Mutating a minibinder against a putative pre-16S rRNA nuclease

The target is a putative pre-16S rRNA nuclease from Candidatus Saccharibacteria.

Target sequence: MKQLERLMALDVGARRIGVAFGDNEVRLASPAKAVENDGQALAEICRLVVNHRIKTVVVGLPRNAEGLETKQSEYCRQFADDLGDAMSVNSIRDVEVVFQDESLTSVQAEAMLRRDKKHFKEQMLRDGTLDSQAAVVILTDYLGGVK

Starting binder: DVVVINRRFGRPVYVYVSRRRGRKYFWFYDDDGRLLAVLRVDDPNAEITRDDFDRLRRFLRRYPRYRRYLR

Every structure and binding outcome here comes from calculation, not experiment.

1. What does Leu35→Phe/Arg62→Gln do to the binder? Leu35 rests on target Pro31, while Arg62 touches target Leu4 and forms salt bridges with Asp23 and Glu25. Prediction: Computed affinity is far lower than at the start, with no reliable binding pose. Losing the charge pairs may be responsible, though the bulkier Phe35 could contribute.

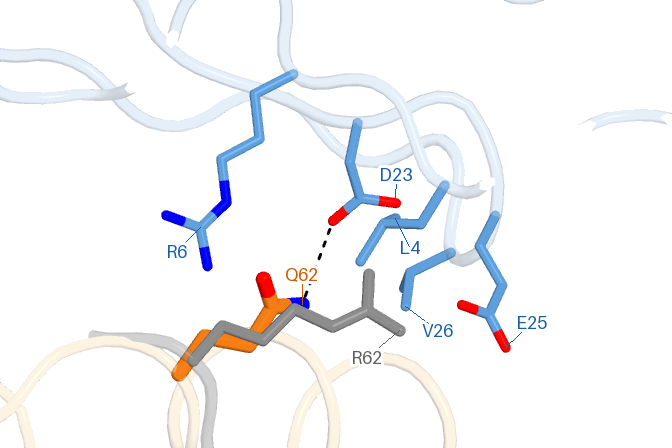
Arg62→Gln near target Asp23 and Glu25, with the old side chain gray, the new one orange and target residues blue. Dashes in these pictures mark polar contacts in a single prediction; some don't hold up in repeat predictions, and the text doesn't count them.

2. How does Asp31→Ala/Leu36→Phe/Arg55→Lys/Arg62→Gln fare? Leu36 and Arg55 hydrogen-bond to target Ser30 and Val26 respectively, Arg62 makes its salt bridges, and Asp31 has no stable contact. Prediction: The calculation strongly disfavors this mutant and cannot place it confidently. Suspicion again falls on losing Arg62, although that mutation is not isolated.

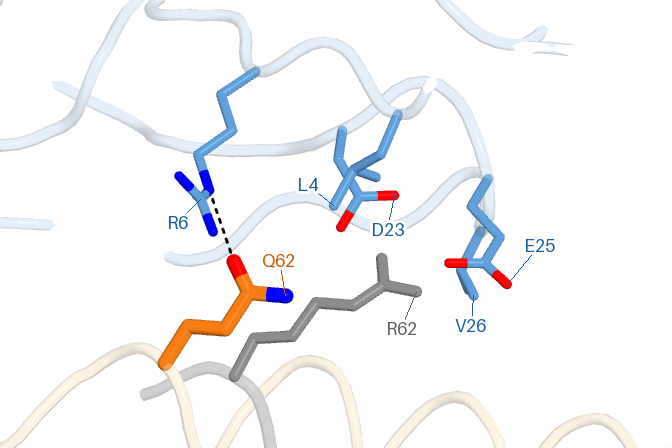
Arg62→Gln beside target Leu4, Asp23 and Glu25.

3. Does Val15→Gln/Arg65→Tyr matter? Val15 has no steady contact, and Arg65 only grazes target Ser30 and Pro31. Prediction: The predicted effect is negative. Neither new residue engages the target, which suggests an indirect cause. The binder gains contacts at target Gly145 and Val146 but loses polar links to Glu25, Val26 and Gly144.

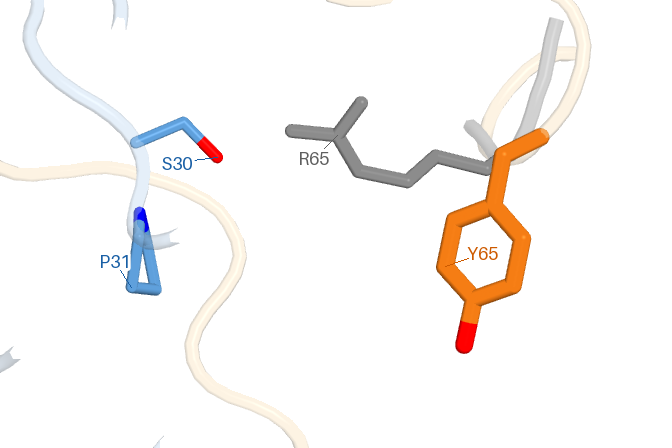
Arg65→Tyr near target Ser30 and Pro31.

4. What about Arg20→Pro/Tyr25→His/Leu35→Phe/Arg65→Lys? Arg20 hydrogen-bonds to target Ser103 and Tyr25 to target Asp141, while the other two lie by target Pro31. Prediction: Modelled affinity is much lower, and no dependable complex emerges. Proline lacks a backbone NH and may disrupt its strand, one of several possible causes.

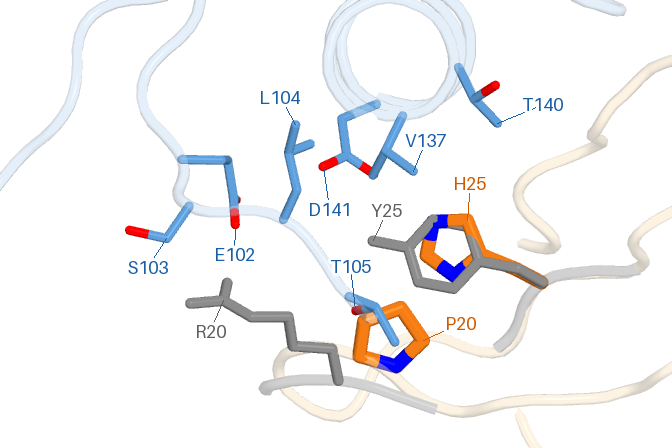
Arg20→Pro/Tyr25→His with target Ser103, Leu104 and Asp141.

5. What follows from Arg21→Leu/Arg23→Gln/Phe28→Met/Arg40→Tyr? Arg23 and Arg40 pair with target Asp141, Phe28 leans on target Leu28, and Arg21 has no regular partner. Prediction: The mutations are predicted to diminish binding sharply, leaving the pose uncertain. Removing both positive partners of target Asp141 is a plausible reason.

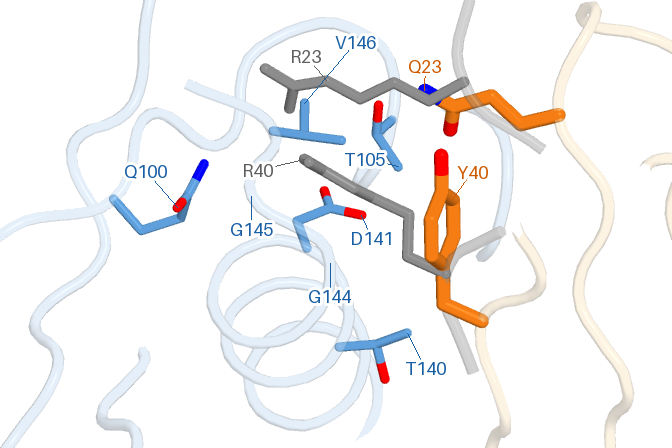
Arg23→Gln/Arg40→Tyr around target Asp141 and Gly144.

6. How does Val38→Ala/Arg58→Glu/Phe59→His/Tyr66→Leu compare? Val38 pairs backbones with target Ala29 and touches Val136 and Thr140. Arg58 forms a salt bridge with target Glu25, Phe59 covers the stretch around target Leu28, and Tyr66 hydrogen-bonds to target Ser30. Prediction: Predicted affinity is higher, making this the best design so far. Ala38 keeps the backbone pairing, His59 takes over the bond to target Ser30, and binder Tyr63 gains one to target Gly22. Histidine may suit this partly polar patch, offsetting Glu58's like charge near target Glu25, but no single mutation can be credited.

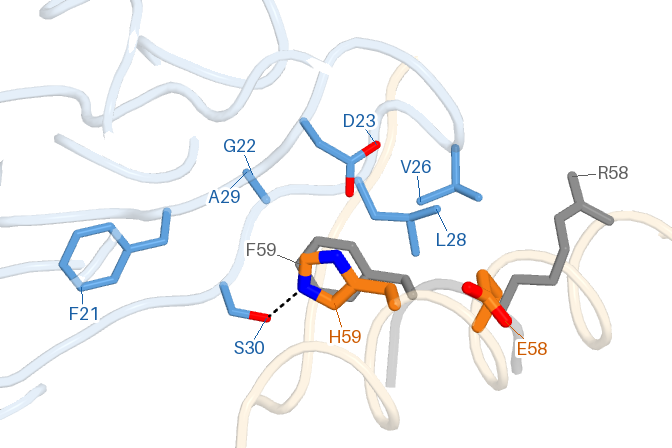
Arg58→Glu/Phe59→His beside target Val26, Leu28 and Ser30.

7. With those mutations kept, what does Arg20→Asp/Arg34→Met/Leu56→Asn/Leu66→Phe do? Arg20 now contacts target Gln108 and Asp141, Arg34 meets target Gln123, Leu56 touches target Leu28, and Leu66 brushes target Ser30. Prediction: The predicted effect is strongly negative, with no trustworthy pose. Asp20 may repel target Asp141, and polar Asn56 probably matches a leucine poorly.

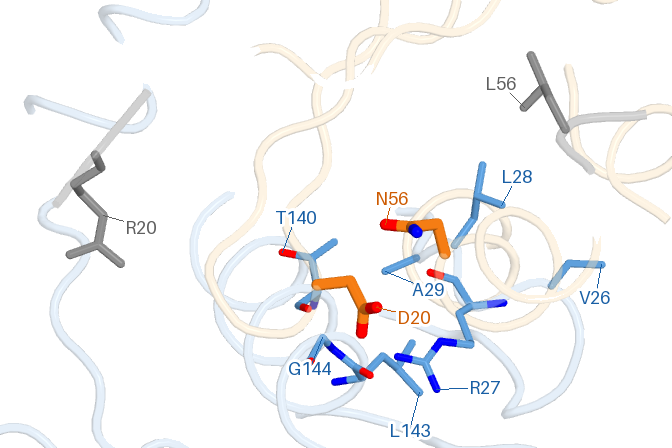
Arg20→Asp/Leu56→Asn with target Leu28 and Thr140.

8. What happens with Tyr16→Leu/Tyr63→Met? Tyr16 currently lacks a stable contact, while Tyr63 touches target Phe21 and bonds to the Gly22 backbone. Prediction: Computed affinity is about the same, and the mutant is not kept. Met63 loses the hydrogen bond but still meets target Phe21, suggesting that nonpolar contact can suffice here.

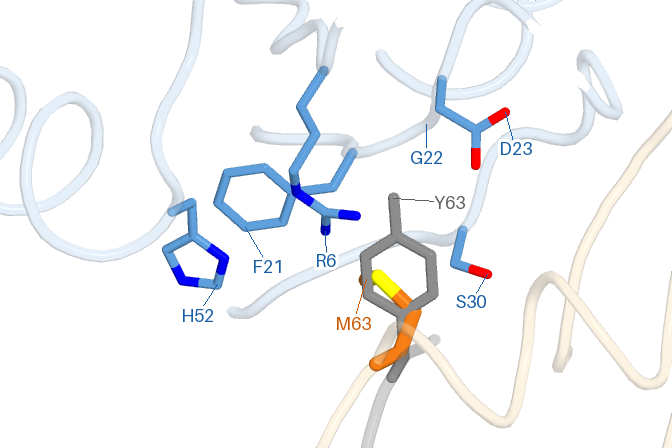
Tyr63→Met near target Phe21 and Gly22.

9. How does Arg20→Met/Tyr25→Lys/Leu39→Glu/Tyr63→Leu perform? Arg20 and Tyr25 engage target Asp141, Leu39 lies against target Leu28, and Tyr63 against target Phe21. Prediction: It is heavily disfavored by the calculation, which finds no convincing pose. Placing charged Glu39 against a leucine is one likely cost.

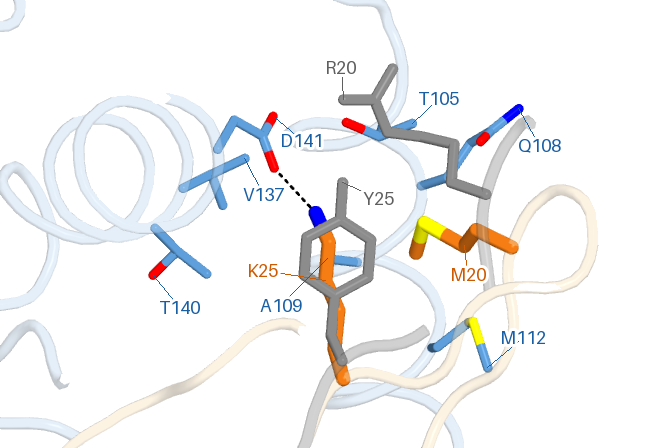
Arg20→Met/Tyr25→Lys near target Gln108 and Asp141.

10. What comes of Asn6→Phe/Leu66→Tyr, which restores the original tyrosine? Asn6 has no steady partner, and Leu66 scarcely reaches target Ser30. Prediction: Predicted affinity is lower. Tyr66 settles on target Ser30 and hydrogen-bonds to the Pro31 backbone, while Phe6 makes no lasting contact. These contacts do not explain the decline.

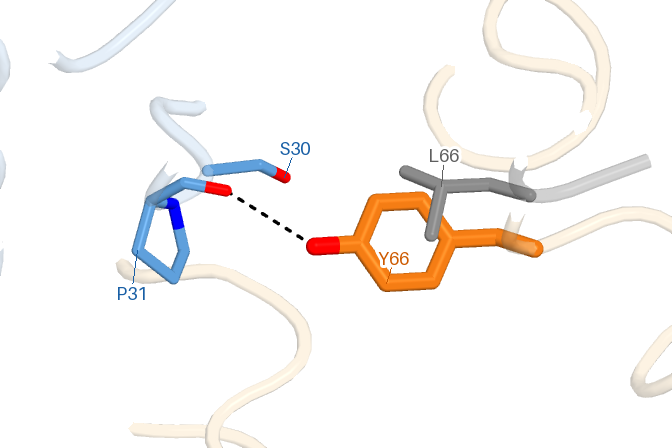
Leu66→Tyr beside target Ser30 and Pro31.

11. And Asp1→Ile/Tyr16→Phe/Arg20→Met/Arg55→Lys? The first two lack stable contacts, Arg20 bonds to target Gln108 and Asp141, and Arg55 bonds to the target Val26 backbone. Prediction: This set is predicted to diminish binding. Met20 and Lys55 still touch the target but lose those polar bonds, which may outweigh Phe16's new contact with target Phe120.

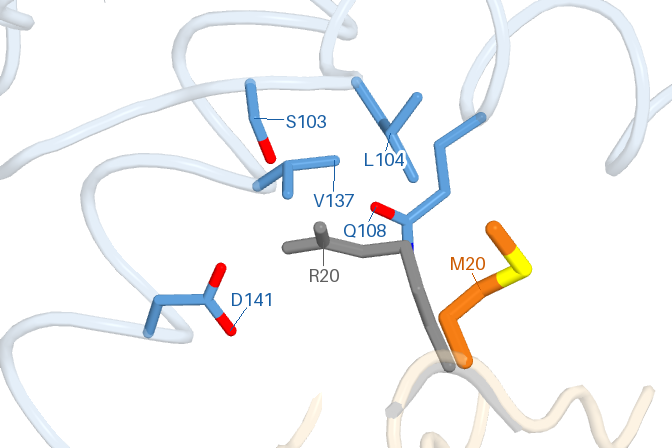
Arg20→Met with target Gln108 and Asp141.

12. What is the effect of Arg21→Gly/Arg23→Tyr? Arg21, in a loop, skims target Ser103, and Arg23 forms a salt bridge with target Asp141. Prediction: The pair is predicted to boost binding and joins the best design so far. Neither new residue holds a steady contact, so the interface offers no clear explanation. Glycine may ease the turn, or fewer clustered arginines may reduce repulsion within the binder.

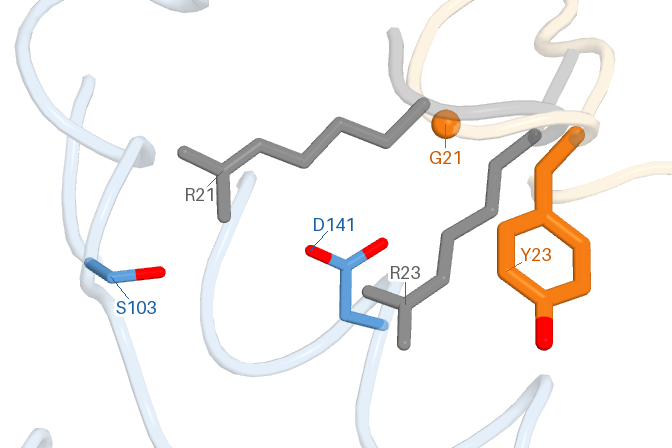
Arg21→Gly/Arg23→Tyr near target Ser103 and Asp141.

13. Where does Leu35→Ala/Val41→Pro/Arg55→Gln/Leu56→Met lead? Leu35 touches target Pro31 and Val136, Arg55 bonds to target Val26, Leu56 meets target Leu28, and Val41 has no regular contact. Prediction: Computed affinity is far lower. Met56 keeps its partner, but Ala35, Pro41 and Gln55 only graze the target. The shorter side chains at 35 and 55 probably give up useful packing and a hydrogen bond.

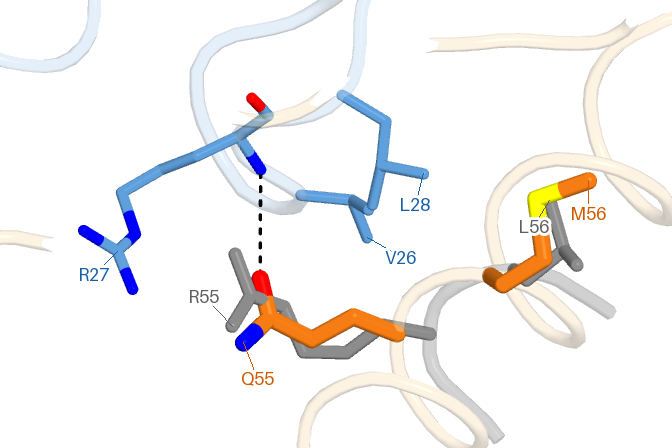
Arg55→Gln/Leu56→Met beside target Val26, Arg27 and Leu28.

14. What does Tyr16→Leu/Val17→Pro/Ala38→Val/Ile48→Leu change? Tyr16 now rests on target Met112 and Arg115, Ala38 pairs with target Ala29, and the others lack steady contacts. Prediction: The calculation disfavors it. Val38 adds contact with target Val136, but Leu16 loses both partners and binder Trp27 leaves target Met112. That lost packing, or proline in a strand, could be the cause.

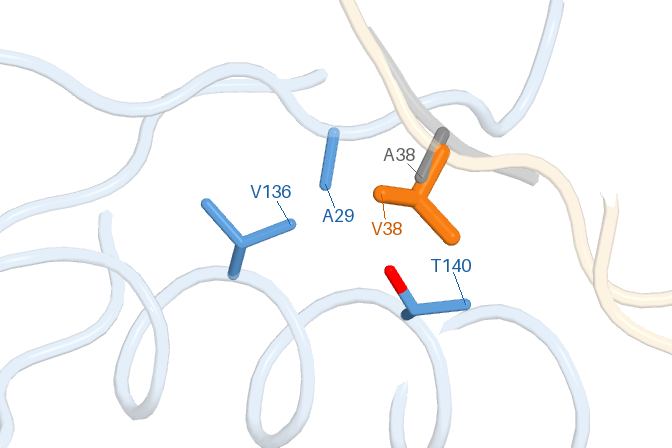
Ala38→Val with target Ala29, Val136 and Thr140.

15. How about Asp1→Ile/Leu36→Ser/Arg55→Met/Arg62→Val? Asp1 brushes target Arg115, the Leu36 backbone bonds to target Ser30, and the arginines hold target Asp23, Glu25 and Val26. Prediction: The predicted effect is large and negative. Ser36 retains the backbone bond, but the other new residues have no stable contacts. Releasing this acidic stretch of the target is the likely cost.

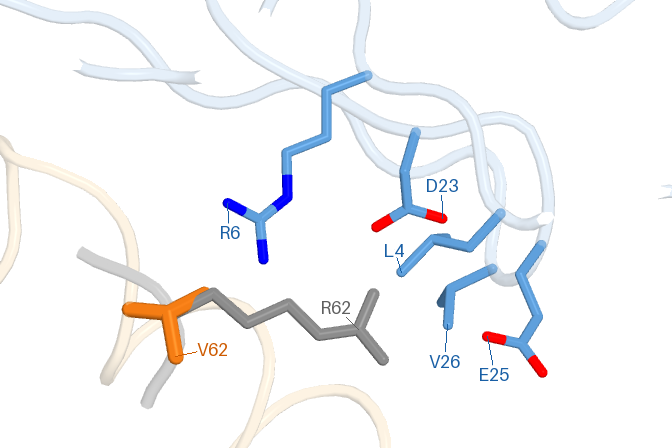
Arg62→Val near target Asp23 and Glu25.

16. Does Ala38→Val/Leu56→Phe make a difference? Ala38 bonds to target Ala29, and Leu56 sits against target Leu28. Prediction: Modelled affinity is essentially unchanged, so neither mutation is adopted. Val38 adds contacts with target Val136 and Thr140, and Phe56 keeps target Leu28. Both sites appear to tolerate more bulk, unless opposing effects cancel.

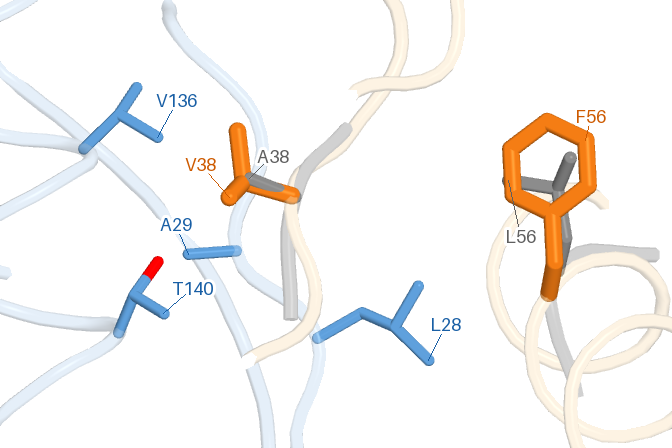
Ala38→Val/Leu56→Phe among target Leu28, Ala29, Val136 and Thr140.

17. What results from Tyr16→Leu/Leu56→Phe? Tyr16 lies on target Met112 and Arg115, and Leu56 on target Leu28. Prediction: Predicted affinity is lower. Phe56 preserves its contact, whereas Leu16 holds none. Losing the ring seems the likelier cause, since the same mutation appears harmless in mutant 8, where Tyr16 has no steady contact to lose.

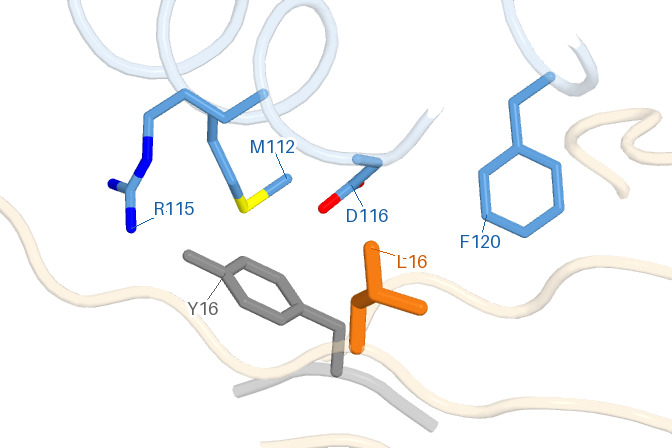
Tyr16→Leu near target Met112 and Arg115.

The best design overall is mutant 12, which carries Arg21→Gly/Arg23→Tyr/Val38→Ala/Arg58→Glu/Phe59→His/Tyr66→Leu. Its predicted affinity is far higher than the starting binder's, and its interface is modelled with confidence.

Final binder: DVVVINRRFGRPVYVYVSRRGGYKYFWFYDDDGRLLAALRVDDPNAEITRDDFDRLREHLRRYPRLRRYLR

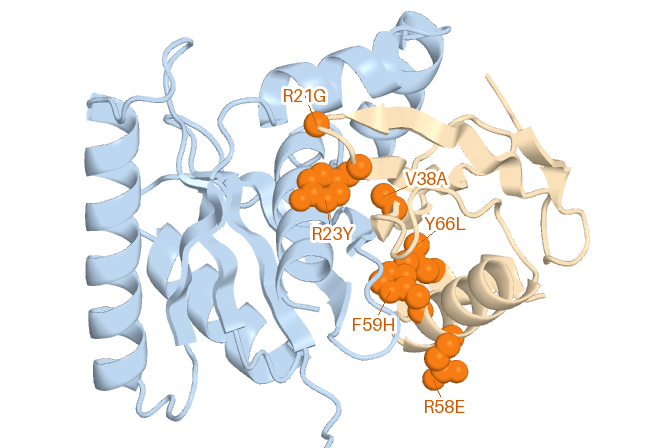
The final complex, with the target pale blue, the binder pale orange and side chains that differ from the start as orange spheres.

What does this target want from a binder? The predictions favor a strand whose backbone, at binder positions 36 and 38, bonds to target Ser30 and Ala29, with alanine sufficient at 38. Nonpolar side chains surround this pairing: binder Phe28, Ala37, Leu39 and Leu56 gather on target Leu28, and binder Leu35 covers target Pro31 and Val136. The binder's aromatic Tyr16 and Trp27 rest on target Met112.

Among polar contacts, the favored designs keep binder Arg62 at target Asp23 and Glu25, Arg55 at the target Val26 backbone, His59 at target Ser30, and Tyr25 and Arg40 at target Asp141. The arginines at binder positions 21 and 23 are dispensable.

The calculation disfavors mutants that replace binder Arg20, Arg40, Arg55 or Arg62, put proline in a strand, or make positions 39 or 56 polar. Because every mutant combines mutations, these preferences for individual positions remain inferences.